# Mutations at the interface between an antibody Fv and a HicB family antitoxin

The target was a bacterial HicB family antitoxin from a type II toxin-antitoxin system.

Target sequence: MSMSLKENIQAIIHRGEQQGYVAECLDINVVTQGETLDDVVYNLQEAVALHLEDENLTEFGLIDHPSILIKFELKFDSVPFLK

Starting Fv, numbered sequentially along each chain: VH: QVQLQQSDAELVKPGASVKISCKASGYSLRILQIHWVKQKPEQGLEWIGYIRVRSGYTKYNEKFKGKATLTADKSSSTAYMQLNSLTSEDSAVYFCKMQYKNYWGQGTTLTVSS VL: DIVMTQSQKFMSTSLGNRVSVTCKASQNVNKILAWFQQKPGQSPKTLIYSASARASGVPDRFTGSGSGTDFTLTINNVQSEDLAEYFCQQDYSPPHTFGGGTKLEIK

Predicted starting complex, target first:
Amino acid sequence: MSMSLKENIQAIIHRGEQQGYVAECLDINVVTQGETLDDVVYNLQEAVALHLEDENLTEFGLIDHPSILIKFELKFDSVPFLK
Amino acid sequence: QVQLQQSDAELVKPGASVKISCKASGYSLRILQIHWVKQKPEQGLEWIGYIRVRSGYTKYNEKFKGKATLTADKSSSTAYMQLNSLTSEDSAVYFCKMQYKNYWGQGTTLTVSS
Amino acid sequence: DIVMTQSQKFMSTSLGNRVSVTCKASQNVNKILAWFQQKPGQSPKTLIYSASARASGVPDRFTGSGSGTDFTLTINNVQSEDLAEYFCQQDYSPPHTFGGGTKLEIK
């Protein structure tokens, strides 16, 4: 099977240490932050767009108009297990 | 490639207001967030805030609330910063910038003099 | 506010040497840190963003490293055009504060 170009840039959004959210890309060297989910998504879109501006996307293994696939990490408190 | 072009240097009297512009070109206008930075000689750099040109959404450094007002005209891809009630402490070079890559305006020198 | 500290105000070196400019954050800023170069009378120029991503047109002899609170800008094979002041800035939490700067002199 020949190598195919990726259709998306993967990113993980998780809670920041103090507050807000952090977005980290897996495929390109980009990390950003936002106070709300809307902010961090907006900032992630800006960061990716500017990082890739005037770049040959095939050199990143990407199609011409890739999407951003976002995985959001949530943490759950443990609940005492009753038997 | 992004270019940020700022308005010309200003010489103004104390108590006046000034409006500095920052026009973006050579960039997709879908996402445009312009940050403003103050630099005084020998005092370093201070972040003033940012504006999202398409929505008008702003975020300010608390230190500059009441001093600076950020606005934008999305049809011309231009961000504006108005500085009110000018004093000599406002004399500085003001830059607009975008985060990531090398997207800085050329700077606008403001001199507040009686 | 997050304080960004560049403990070395001045550094002096010779052409071809390697220098490291350091920046410490008072709180964890993840990797959301940028490095700028400013020459006298000019606008700052972005060298590094996201702690280690090199801006377009920046020579590969400039490298950024670090995460959390401790960050380093390393300049290998220093050239005469590297005579400048270097600043860090965090964009992790408003206000987006700058370090005080490090002036590099070349002898």

All structures and outcomes below reflect how a predictive model saw the interface, and none was measured in a laboratory.

## CDR-H3 and the target helix around L50

The first step combined VH K101Y with VL S93N, and the variant came out far behind the starting design in the prediction. VH K101 had packed against target L50 and hydrogen-bonded to the backbone of target L50 and E53, whereas VL S93 had only grazed target Q19. Lysine suits the exposed carbonyls at the end of a helix, which tyrosine may have been unable to engage. However, the variant could not be placed reliably on the target, and the two effects could not be separated. The starting Fv remained the working design.

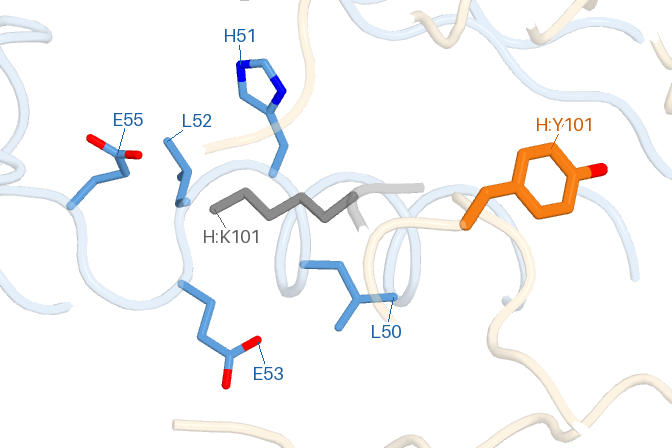
VH K101Y laid onto the earlier design's pose near target L50, H51 and E53, with the old side chain in gray, the new one in orange and target residues in blue. Dashes in these pictures mark polar contacts in a single prediction; a bond that most other predictions lack is treated as absent in the text.

Pairing VH Y103V with VL Y49R also left the prediction far behind the working design. VH Y103 had formed a hydrogen bond with target E53, and the framework residue VL Y49 had both packed against and hydrogen-bonded to target H51. Valine has no side-chain donor, and arginine replaces a neutral ring with a flexible cation. Either could have been costly, but no dependable pose emerged to show how, and both were dropped.

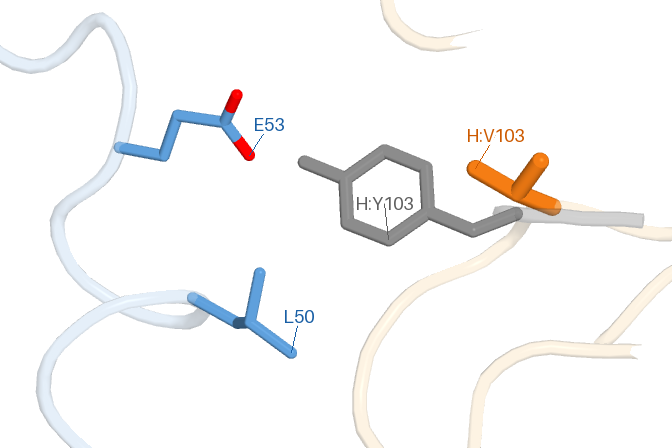
VH Y103V beside target L50 and E53.

VH M98Y, made alone, came out behind and was not kept. The tyrosine packed against target L50 as the methionine had, but VH Y27 lost its own contact with that leucine. This suggested that a flexible methionine shared the space around target L50 more easily than a rigid ring did.

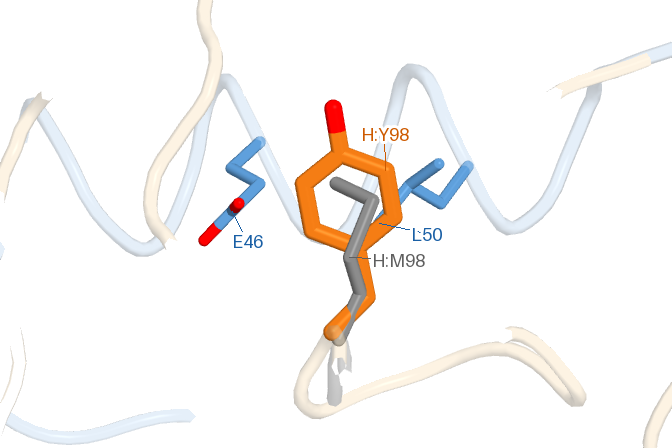
VH M98Y with target E46 and L50.

With VH Y103R and VL I32L together, the design fell far behind in the prediction. The original VH tyrosine had bonded to target E53, and VL I32, in CDR-L1, had lain across the target strand formed by V31, T32 and Q33. Arginine could in principle pair with the glutamate, and leucine preserves hydrophobicity, but both alter the shape of a contacting side chain. The variant's position on the target was too uncertain to blame either one, and neither was retained.

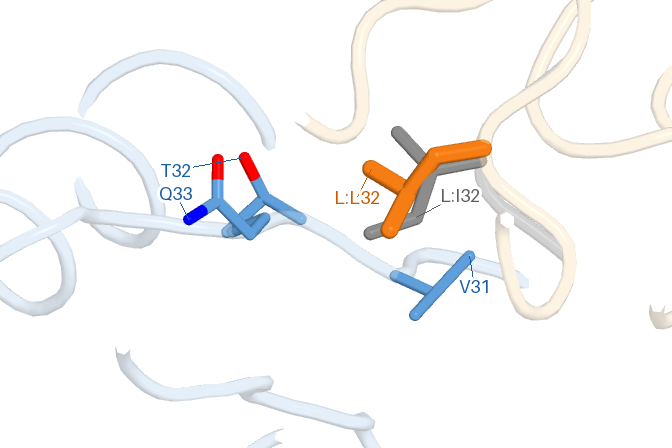
VL I32L alongside target V31, T32 and Q33.

The next step, VH K59Y with VH Y100W, finished far behind the working design. VH K59, in CDR-H2, had made a salt bridge with target E35, while VH Y100 had hydrogen-bonded to target T32 and rested on target A47 and L50. The mutations removed both a positive charge and a hydroxyl from these sites, and tryptophan may also have been too bulky. These explanations remained tentative because the model did not settle on a pose. The pair was discarded.

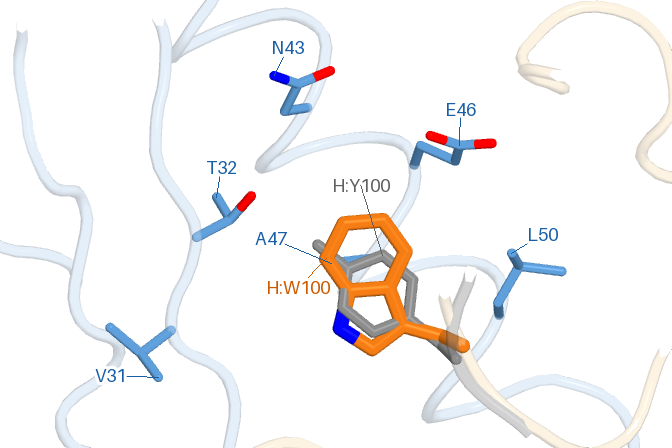
VH Y100W among target T32, N43, E46, A47 and L50.

VL Y49D on its own put the variant far behind. Aspartate is short and charged, and it probably could not reproduce the ring packing and hydrogen bond that tyrosine had offered target H51. No trustworthy complex was predicted, so its actual contacts were unknown. As a single mutation, it did show that the prediction was sensitive to this framework position, where tyrosine stayed.

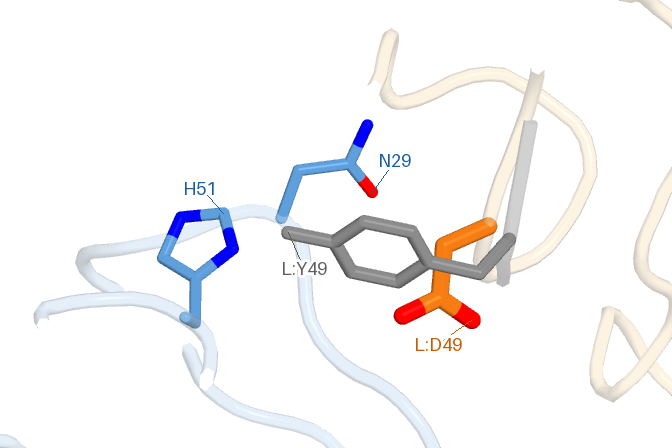
VL Y49D laid onto the earlier design's pose, with target N29 and H51.

A variant carrying VH G26D and VH Y103F came out behind in the prediction. Neither glycine nor aspartate at VH position 26 made steady contact with the target. At VH position 103, removing the hydroxyl exchanged the hydrogen bond to target E53 for packing against target L50. That may have been a poor trade, although replacing a glycine could also have strained CDR-H1. The working design was left unchanged.

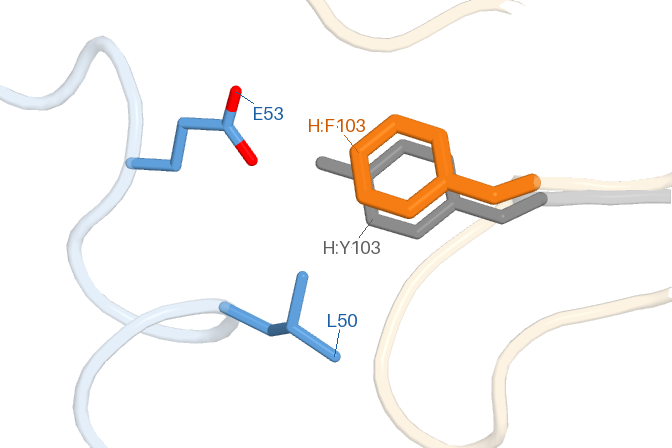
VH Y103F next to target L50 and E53.

The single mutation VH Y100N landed behind the working design as well. Asparagine still touched target A47, but the hydrogen bond to target T32 and the packing against target L50 were gone. Tyrosine, which was retained, apparently had the length to link the target's strand and helix, with its hydroxyl on one and its ring on the other.

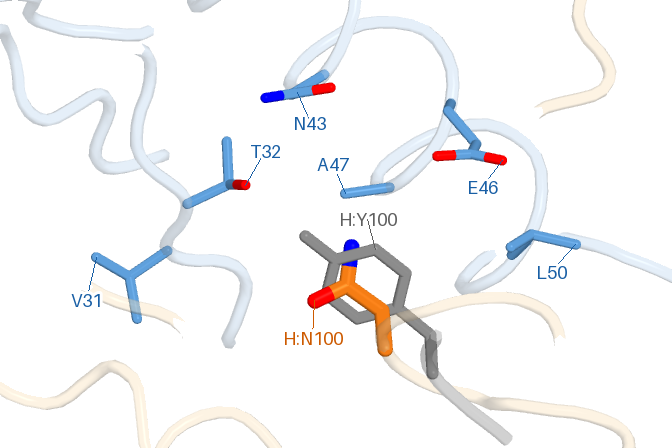
VH Y100N with target T32, A47 and L50 and their neighbors.

## CDR-L3 and the target loop at Q19

VL S93R came out behind and was set aside. Serine had made only glancing contact with target Q19, and the much longer arginine merely brushed target Q18 and Q19. Elsewhere, VH Y100 gained packing against target E46. These contacts did not explain the decline, although the added charge had found no acidic partner on the target.

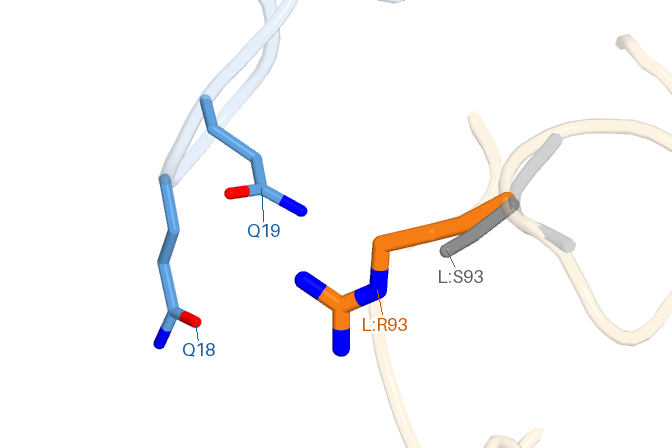
VL S93R near target Q18 and Q19.

## CDR-H1 and CDR-L1 on either side of the site

VH I31Y came out about level with the working design. Like isoleucine, tyrosine packed against Y42, Q45 and E46 on the target helix, and it added a hydrogen bond to target Q45. The site therefore seemed to have room for an aromatic ring, but the extra bond brought no evident benefit, perhaps because water can satisfy a surface glutamine equally well. The mutation was not carried forward.

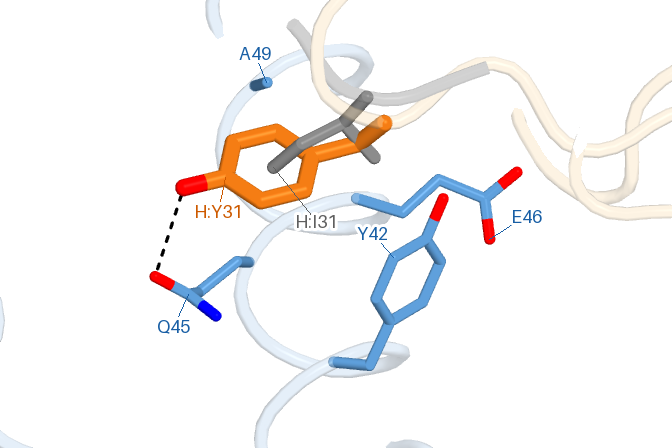
VH I31Y facing target Y42, Q45, E46 and A49.

In CDR-L1, VL K31W sent the prediction far behind. The lysine had been only in marginal contact with target V31, too little to account for so large a change, and the variant had no reliable pose to inspect. The bulky indole may not have fitted, or the positive charge may have been useful against this acidic target. Lysine was kept.

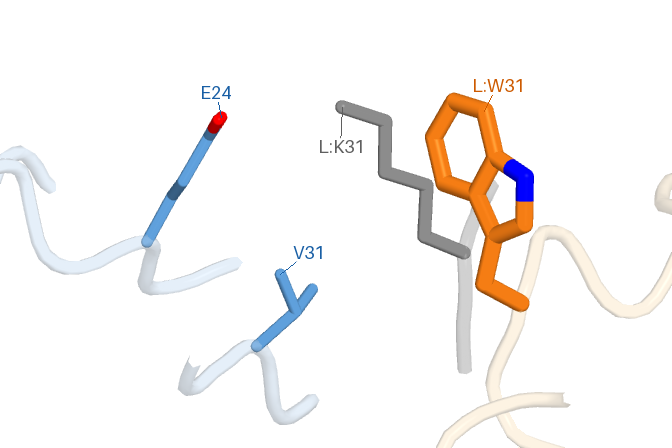
VL K31W beside target E24 and V31.

At the adjacent position, VL N30Y came out ahead in the prediction. Asparagine had only skimmed target H14, V22, E24 and V31. Tyrosine packed against target H14, G16 and V22 and hydrogen-bonded to the backbone of target E17. Because glycine has no side chain, target G16 plausibly left a shallow space in which a ring could lie close to the main chain. In addition, VH Y100 gained contact with target E46, and the hydrogen bond from VL Y92 moved from the backbone of target E17 to that of Q19. This variant became the working design.

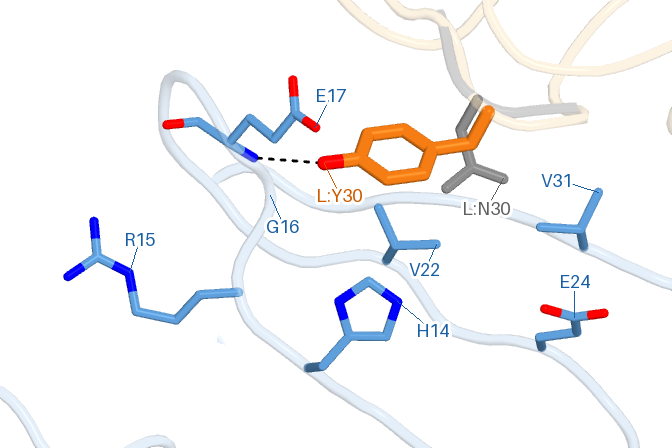
VL N30Y with target H14, G16, E17 and V22.

Adding VH Y27R moved the prediction ahead again, and the mutation was adopted. The tyrosine had packed against target L50, whereas arginine only just reached target D54, and VL Y92 lost its packing against target Q33. Direct contacts thus did not account for the gain. One possible reason was longer-range attraction between the arginine and the acidic target loop containing E53, D54 and E55.

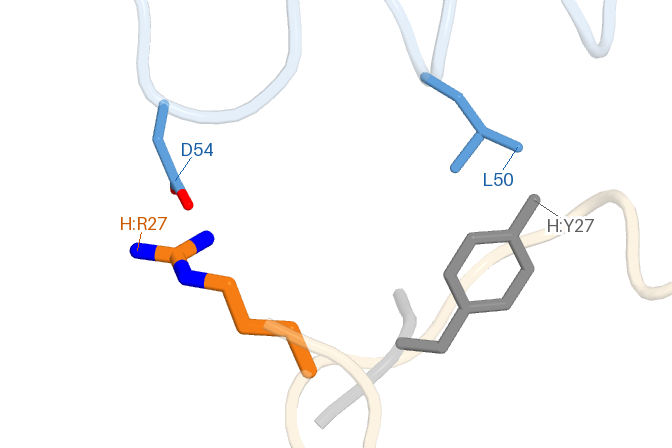
VH Y27R near target L50 and D54.

VH I31F and VL D91Y were then introduced together and came out ahead of the updated working design. Phenylalanine kept the contacts with target Y42, Q45 and E46 and extended them to A49, one turn farther along the helix. VL position 91 hydrogen-bonded to target Q33 through its own backbone both before and after the change. The wider nonpolar contact may have helped, as may the removal of a negative charge near an acidic target. Neither mutation was tested alone, and the similar VH I31Y had made no clear difference, so the gain could be assigned only to the pair. Both were carried forward.

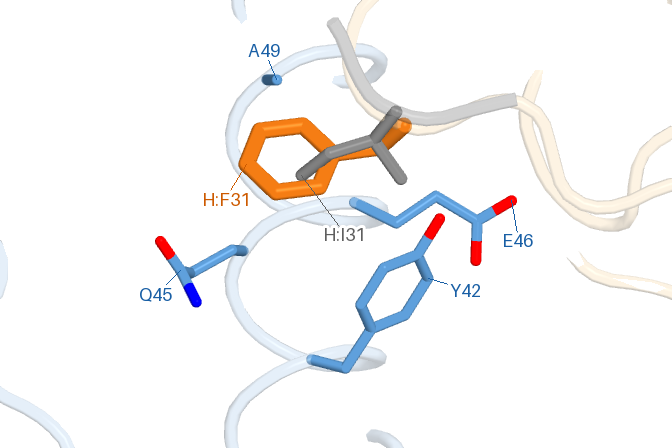
VH I31F against target Y42, Q45, E46 and A49.

The reversion VL Y30N fell behind the working design. Packing against target H14, G16 and V22 and the bond to the backbone of target E17 gave way to faint contact with target V22, E24 and V31. Tyrosine was therefore preferred to asparagine in both backgrounds, consistent with a contribution from its own contacts, and it stayed in place.

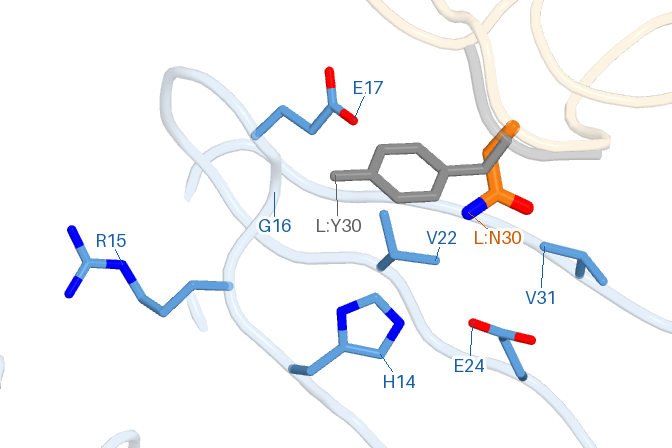
VL Y30N with target H14, G16, E17, V22, E24 and V31.

## The interface as a whole

The best design carried VH Y27R, VH I31F, VL N30Y and VL D91Y. It came out far ahead of the starting Fv in the prediction, and its interface was modelled with confidence.

Final sequence: VH: QVQLQQSDAELVKPGASVKISCKASGRSLRFLQIHWVKQKPEQGLEWIGYIRVRSGYTKYNEKFKGKATLTADKSSSTAYMQLNSLTSEDSAVYFCKMQYKNYWGQGTTLTVSS VL: DIVMTQSQKFMSTSLGNRVSVTCKASQNVYKILAWFQQKPGQSPKTLIYSASARASGVPDRFTGSGSGTDFTLTINNVQSEDLAEYFCQQYYSPPHTFGGGTKLEIK

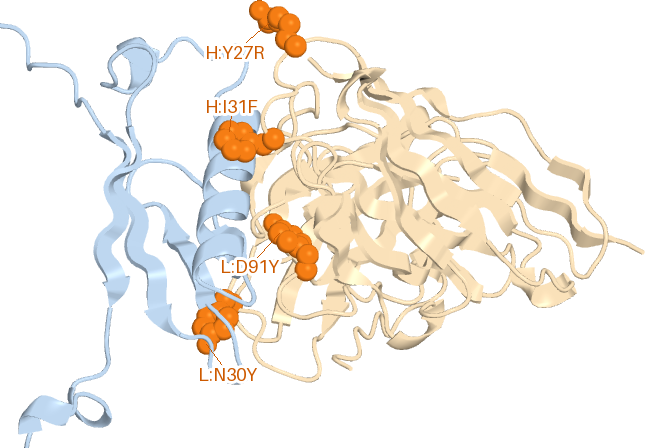
The whole final complex, with the target in pale blue, the Fv in pale orange and side chains that differ from the start as orange spheres.

Along the target helix, the predictions favored nonpolar packing combined with well-placed hydrogen bonds. VH F31 covered the target face from Y42 to A49, a flexible VH M98 met target L50, and VH Y100 linked the helix to target T32. At the helix end, VH K101 bonded to the backbone of target L50 and H51, while the tyrosines VL Y49 and VH Y103 bonded to target H51 and E53, respectively.

On the target's strands and the adjoining loop, the clearest preference was for tyrosine at VL position 30, over target H14, G16 and V22. The aliphatic VL I32 covered target V31 to Q33, and VL Y91 and Y92 also met target Q33. Around the rim, the favored design set positive side chains against target acids, with modelled salt bridges from VH R27 to D54, VH R52 to D39 and VH K59 to E35.

The predictions disfavored tyrosine at VH 98, tryptophan at VL 31, short polar replacements for VH Y100 or VL Y49, and an unpaired arginine at VL 93. Mutations at VH K59, VH K101, VH Y103 and VL I32 were tested only in pairs, so the case for preserving each was less direct. Overall, the predictions favored keeping the contacts around target L50 and H51 in CDR-H3 and at VL Y49, while adding rings that found more surface to pack against and positive charge near the target's acidic residues.